Substitutions in a nanobody against a Caldicellulosiruptor anti-sigma factor

The target is a putative anti-sigma regulatory factor and serine/threonine protein kinase from Caldicellulosiruptor, possibly one domain of it: MDQIMLTIPPKAEYIMVVRLTLSGIAARAGFDFETIEDLKMAISEVFNLFEIEKLKREVFLEFNVTDAYLDIKIFVPDGEMVDNEFAKMILQTLIDEAEFERTEEGHRVKIKKFHRGV

The starting nanobody, numbered sequentially along the chain, is: EVQLQASGGGLVQPGGSLRLSCAASGITSILLYMSWYRQAPGKQREVVATIYGSGSTNYQDSVEGRFTISRDMAKNTVYLQMNSLKPEDTAVYFCNALVLEGDFQVYWGQGTQVTVSS

All structures and binding effects described here are computed predictions, not measurements.

1. In the presence of L32P+N58P+F104L, predicted binding appears greatly diminished. In the baseline, initially the starting nanobody, L32 rests on target F60 and N58 hydrogen-bonds to the backbone of target K56. Binder F104, in CDR3, lies against target F60, K73, I74 and F75, with a backbone hydrogen bond to target R108. The candidate has no reliable pose, and the blame cannot be divided among its substitutions.

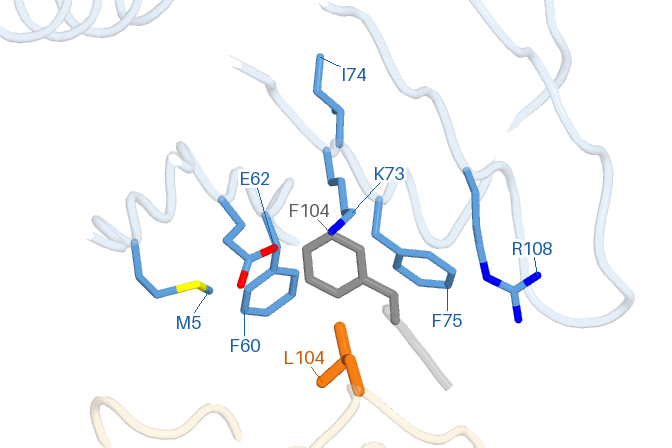
F104L is overlaid on the baseline pose near target F60, K73 and F75, with the old side chain gray, the new one orange and target residues blue. Dashes in these pictures mark polar contacts in a single prediction; a bond that most other predictions lack is treated as absent in the text.

2. With F104I applied, modelled binding is sharply reduced, and no dependable pose emerges. Isoleucine is still hydrophobic, but it is smaller and branches near the backbone. Greasiness alone therefore seems insufficient: the site around target F60 and F75 probably needs a broad, flat ring.

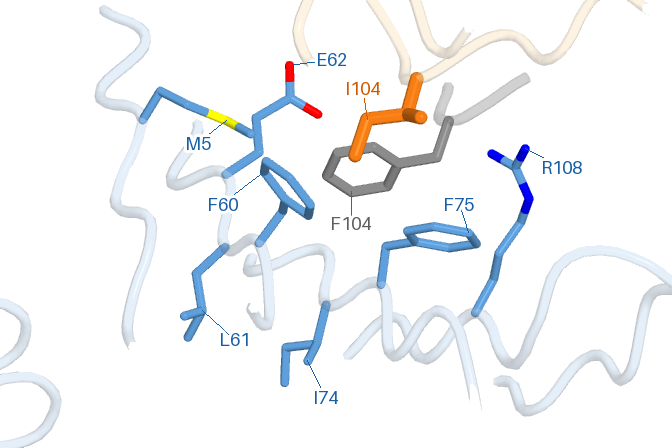
F104I is shown with target F60, I74 and F75.

3. With N58G+L98Y+F104G, predicted binding weakens drastically. Binder L98, in CDR3, normally touches target F60 and F75; tyrosine adds bulk there, while the glycines strip two side chains. The pose is uncertain. Losing the binder's F104 ring is a plausible cause, though it is not isolated here.

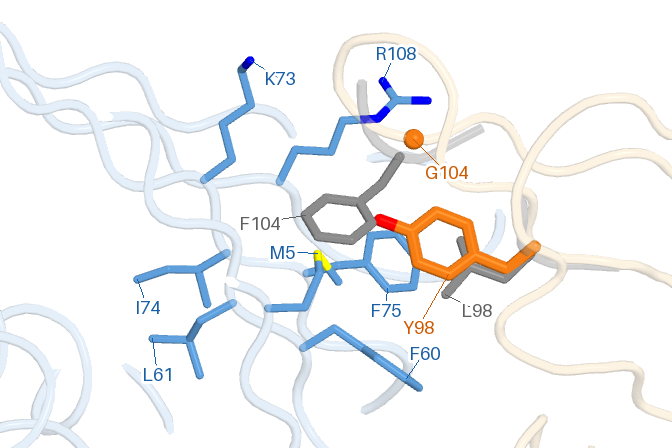
F104G and L98Y are overlaid on the baseline pose beside target F60 and F75.

4. The effect of I30R on computed binding is neutral. This CDR1 residue only grazes target Q3 as isoleucine and target M5 as arginine, so it probably sits too far out to matter. The baseline stays.

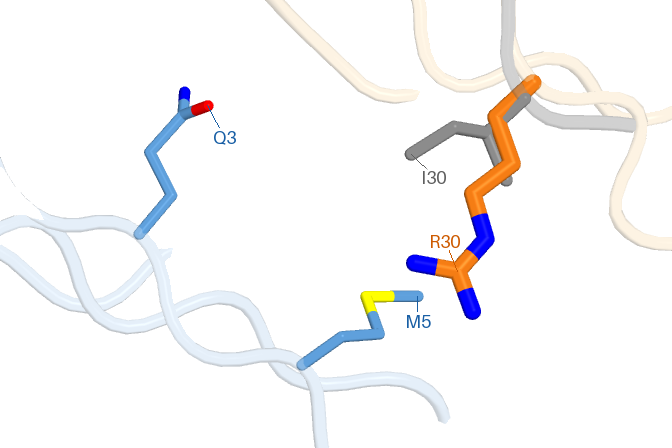
I30R is shown with target Q3 and M5.

5. Grafting G102T onto the baseline leaves its predicted grip essentially unchanged. This CDR3 position hydrogen-bonds to target K73 through its own backbone, which threonine does just as glycine did. The substitution is not kept.

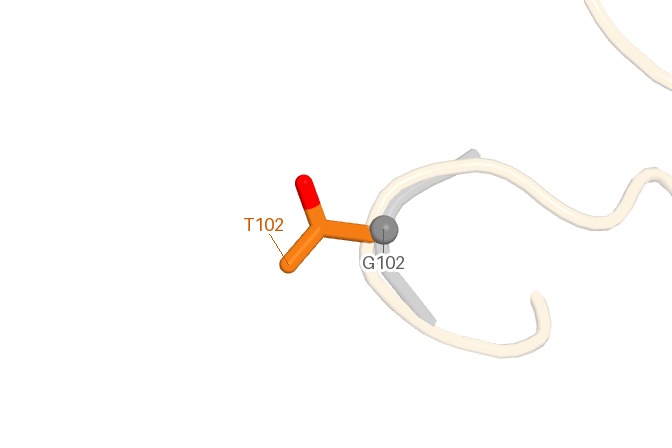
G102T is shown, with no target residue near enough to draw.

6. In the presence of F104R, modelled binding appears severely diminished, with no trustworthy pose. Arginine brings a flexible, positive side chain to a largely hydrophobic site bordered by target K73 and R108. Like isoleucine, it lacks the aromatic ring, the likeliest shared explanation.

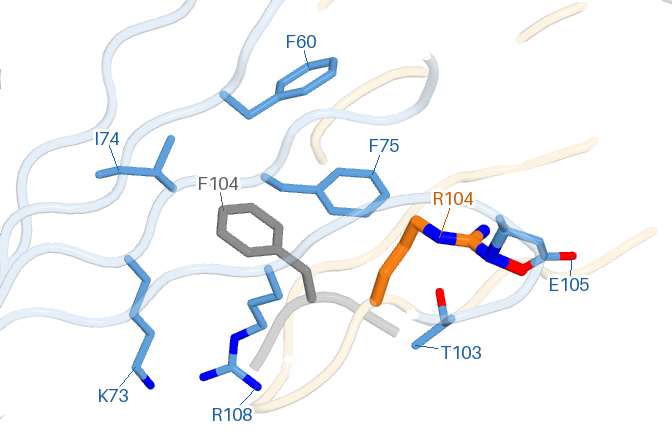
F104R is shown among target F60, K73, F75 and R108.

7. With S56Y+L100N+V106Y applied, binding is expected to fall steeply. Binder S56 only brushes target E58, but in CDR3, L100 leans on target M5 and E62, and V106 on target F75 and E105. Added polarity at 100 or crowding at 106 could be responsible; without a settled pose, neither can be singled out.

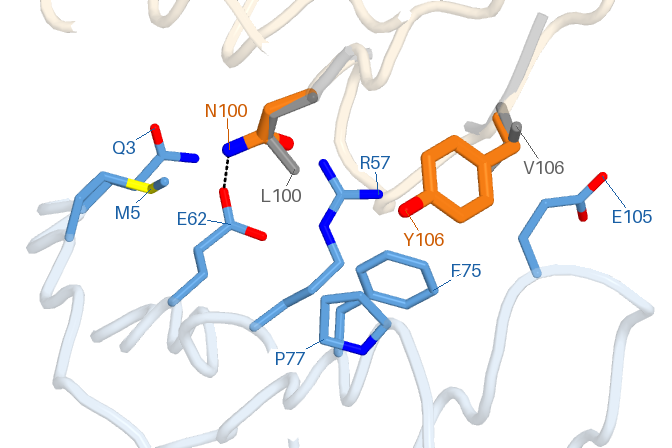
V106Y and L100N are shown with target M5, E62, F75 and E105.

8. With L100F, predicted binding improves. Phenylalanine keeps leucine's contacts with target M5 and E62 and also reaches target K73. Binder L32 gains contact with target M5, while binder G102 loses its backbone bond to target K73. The wider ring presumably covers enough extra surface to outweigh that loss. This candidate becomes the baseline.

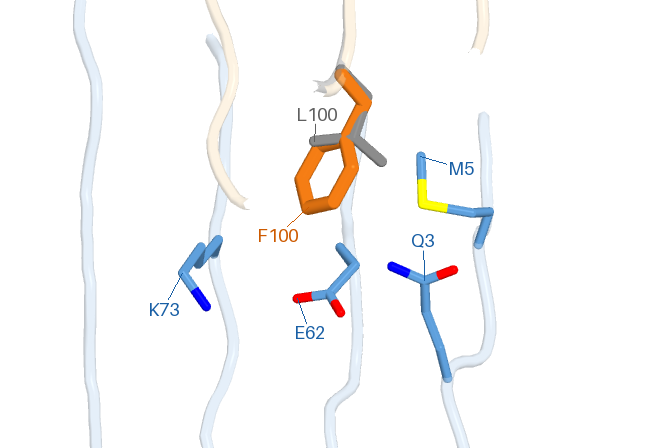
L100F is shown with target M5, E62 and K73.

9. The effect of T50K+D103P+V106I on computed binding is strongly negative, and the pose is unresolved. Binder T50, in CDR2, touches and hydrogen-bonds to target R57, so lysine there could bring like charges together. Proline removes the binder's D103 salt bridges to target R108 and K110, and isoleucine enlarges the residue against target F75. Any of these may contribute.

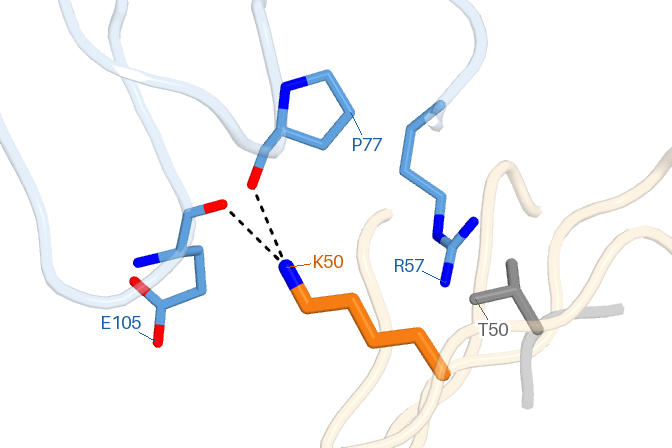
T50K is shown with target R57, P77 and E105.

10. Grafting L32I+S35T+Y52F onto the baseline greatly loosens its predicted grip. Binder I32 keeps target F60 but loses M5, and binder T35 still bonds to target R57. In CDR2, F52 still lies against target E58 and F60, but lacks tyrosine's hydrogen bond to that glutamate's backbone. Binder Y33, Y37 and T50 also lose interactions with target P77, E105 and R57, respectively. Together, these conservative changes seem to disturb a close fit.

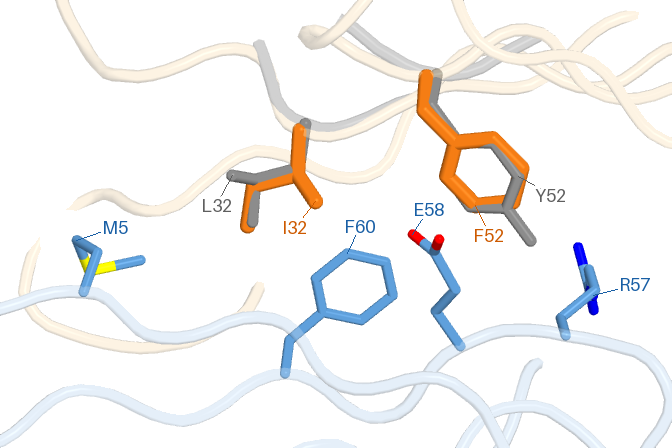
Y52F and L32I are shown with target M5, E58 and F60.

11. In the presence of L32N+N58D+L98M, modelled binding appears much diminished. Binder M98 preserves contact with target F60 and F75, but binder N32 loses target M5, and binder D58 gives up the bond to target K56. Binder Y33 shifts from target P77 to F75. Binder Y33 and Y37 both lose hydrogen bonds to target E105, which binder W108 now engages, and binder D103 approaches the like-charged target E62. The cost may lie in this wider rearrangement.

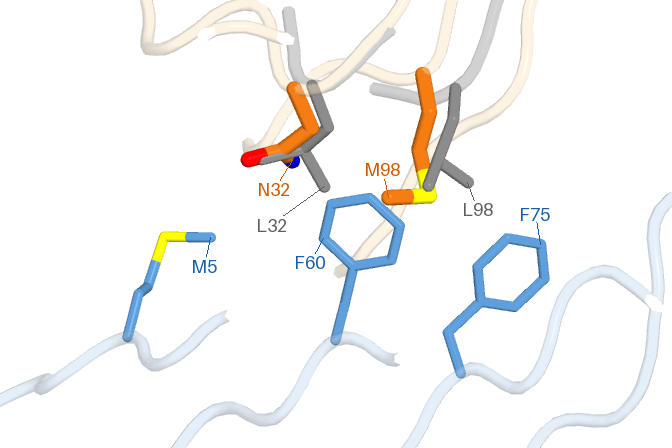
L98M and L32N are shown with target M5, F60 and F75.

12. With S56K+N58Q+D103N applied, predicted binding is enhanced. In CDR2, binder K56 forms a salt bridge with target E58 where serine had no steady contact, and binder Q58 retains the bond to the backbone of target K56. Binder N103 trades salt bridges with target R108 and K110 for packing against target K73, while binder L32 slips off target M5. The new charge pair may help, but credit belongs to the set, which joins L100F in the baseline.

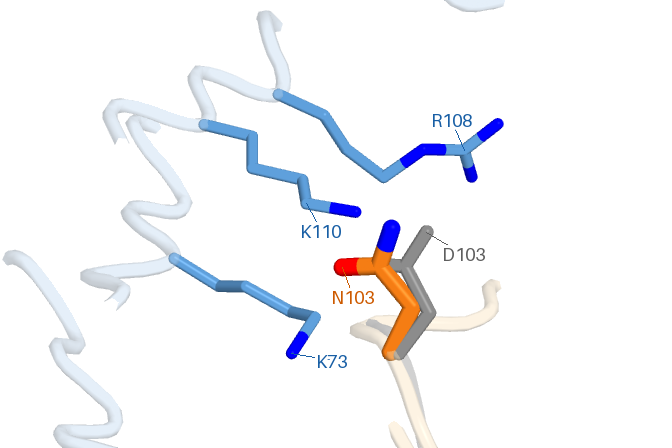
D103N is shown with target K73, R108 and K110.

13. With I30Q+Y52T+V106L, computed binding weakens markedly, leaving no credible pose. Binder I30 has no lasting contact to lose. Threonine is probably too short to replace binder Y52 against target E58 and F60, and leucine may fit poorly beside target F75 and E105, but these effects are not separated.

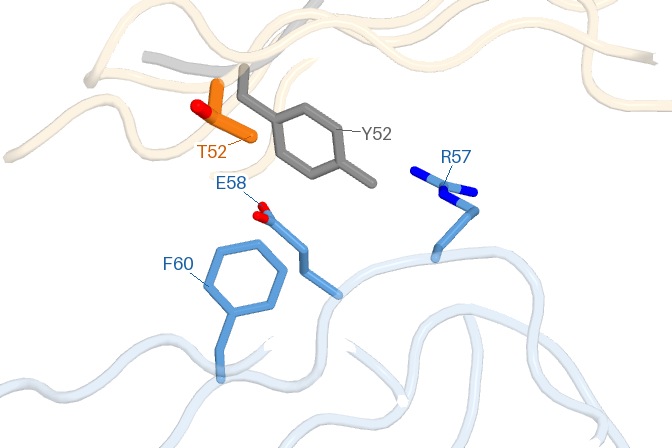
Y52T is shown with target R57, E58 and F60.

14. The effect of Y33S on predicted binding is negative. In CDR1, tyrosine spans target F60, P77 and E105 and hydrogen-bonds to the glutamate; serine merely skims target F60. Binder S35 loses its bond to target R57, and binder Y37 its hold on target E105. New contacts from binder L32, R45 and W108 to target M5, E104 and E105, respectively, do not compensate. The tyrosine seems both to fill space and to steady its neighbours.

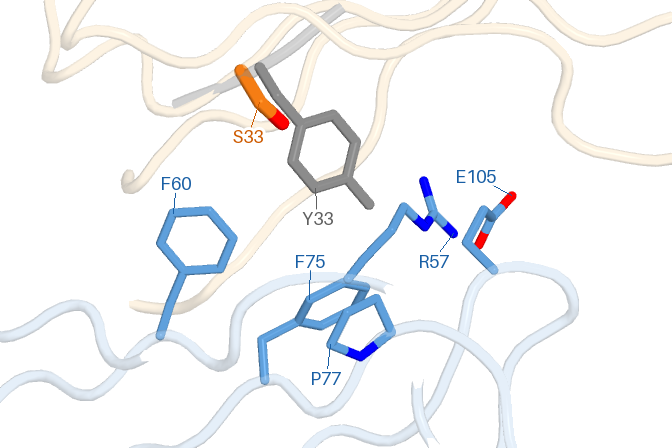
Y33S is shown with target F60, P77 and E105.

15. Grafting Y33H+Y52R+F104L onto the baseline drastically loosens its modelled grip. All three replaced aromatics touch target F60, and binder F104 now also reaches target M5, L61 and E62. No convincing pose remains, which fits a need for these rings without ranking their importance.

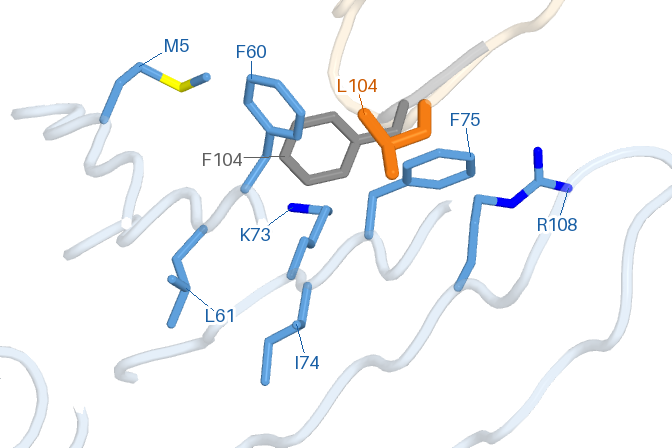
F104L is overlaid on the baseline pose among target M5, F60, L61 and F75.

16. In the presence of L32F+Y33R+L98Y, predicted binding appears heavily diminished. All three binder positions meet target F60. Larger rings at 32 and 98 could crowd it, while arginine may not reproduce tyrosine's packing at 33. With the pose undetermined, these remain conjectures.

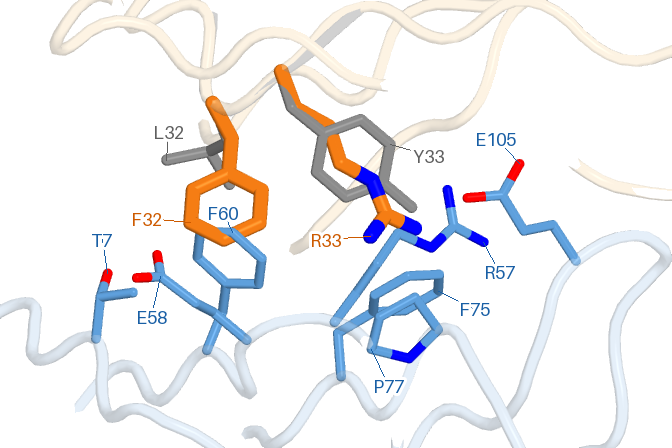
Y33R and L32F are overlaid on the baseline pose near target F60, P77 and E105.

17. With G102L applied, binding is expected to be reduced. Both residues make only glancing contact with target K73, so local contacts do not explain the result. Farther away, binder Y33 and Y37 lose their hydrogen bonds to target E105, and the former also its packing there. Since threonine was tolerated on an earlier baseline, glycine does not seem indispensable; leucine may shift the loop.

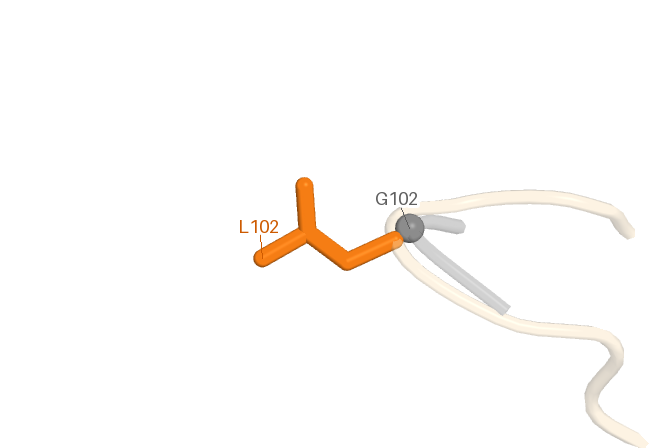
G102L is shown, with no target residue within drawing range.

The best design is candidate 12, carrying S56K+N58Q+L100F+D103N. It has a confidently modelled interface and is predicted to bind far better than the start: EVQLQASGGGLVQPGGSLRLSCAASGITSILLYMSWYRQAPGKQREVVATIYGSGKTQYQDSVEGRFTISRDMAKNTVYLQMNSLKPEDTAVYFCNALVFEGNFQVYWGQGTQVTVSS

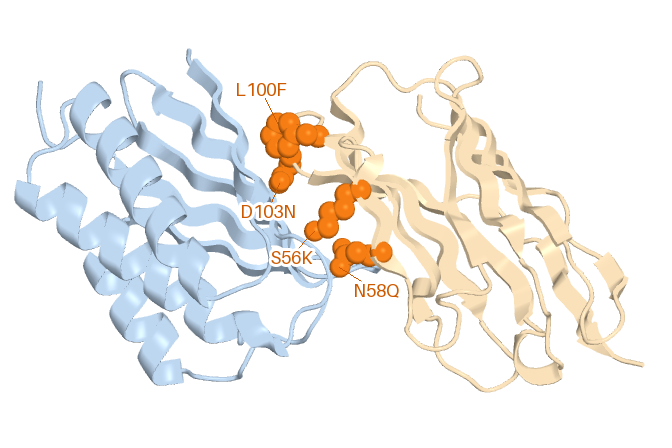
The whole final complex is shown with the target pale blue, the binder pale orange and the substituted side chains as orange spheres.

The predictions favor a binder that covers the target's strand surface around F60 and F75. Binder position 104 wants phenylalanine, with both isoleucine and arginine costly on their own. Position 100 prefers phenylalanine to leucine beside target M5 and E62, and position 33 prefers tyrosine to serine across target F60, P77 and E105. Binder L32, Y52, L98 and V106 complete this packing and look worth keeping, although they were only changed in combinations.

Around that core, the favored design offers polar partners to the target's loops: binder S35, Y37 and T50 for target R57, and binder Y33, Y37 and N96 for target E105. As a set, it favors lysine at binder position 56 opposite target E58, glutamine at 58 and neutral asparagine at 103. Binder position 30 tolerates arginine and 102 threonine, without predicted gain. The models argue against stripping the central aromatic rings, placing leucine at 102, or disturbing the tyrosine hydrogen bonds to target E105.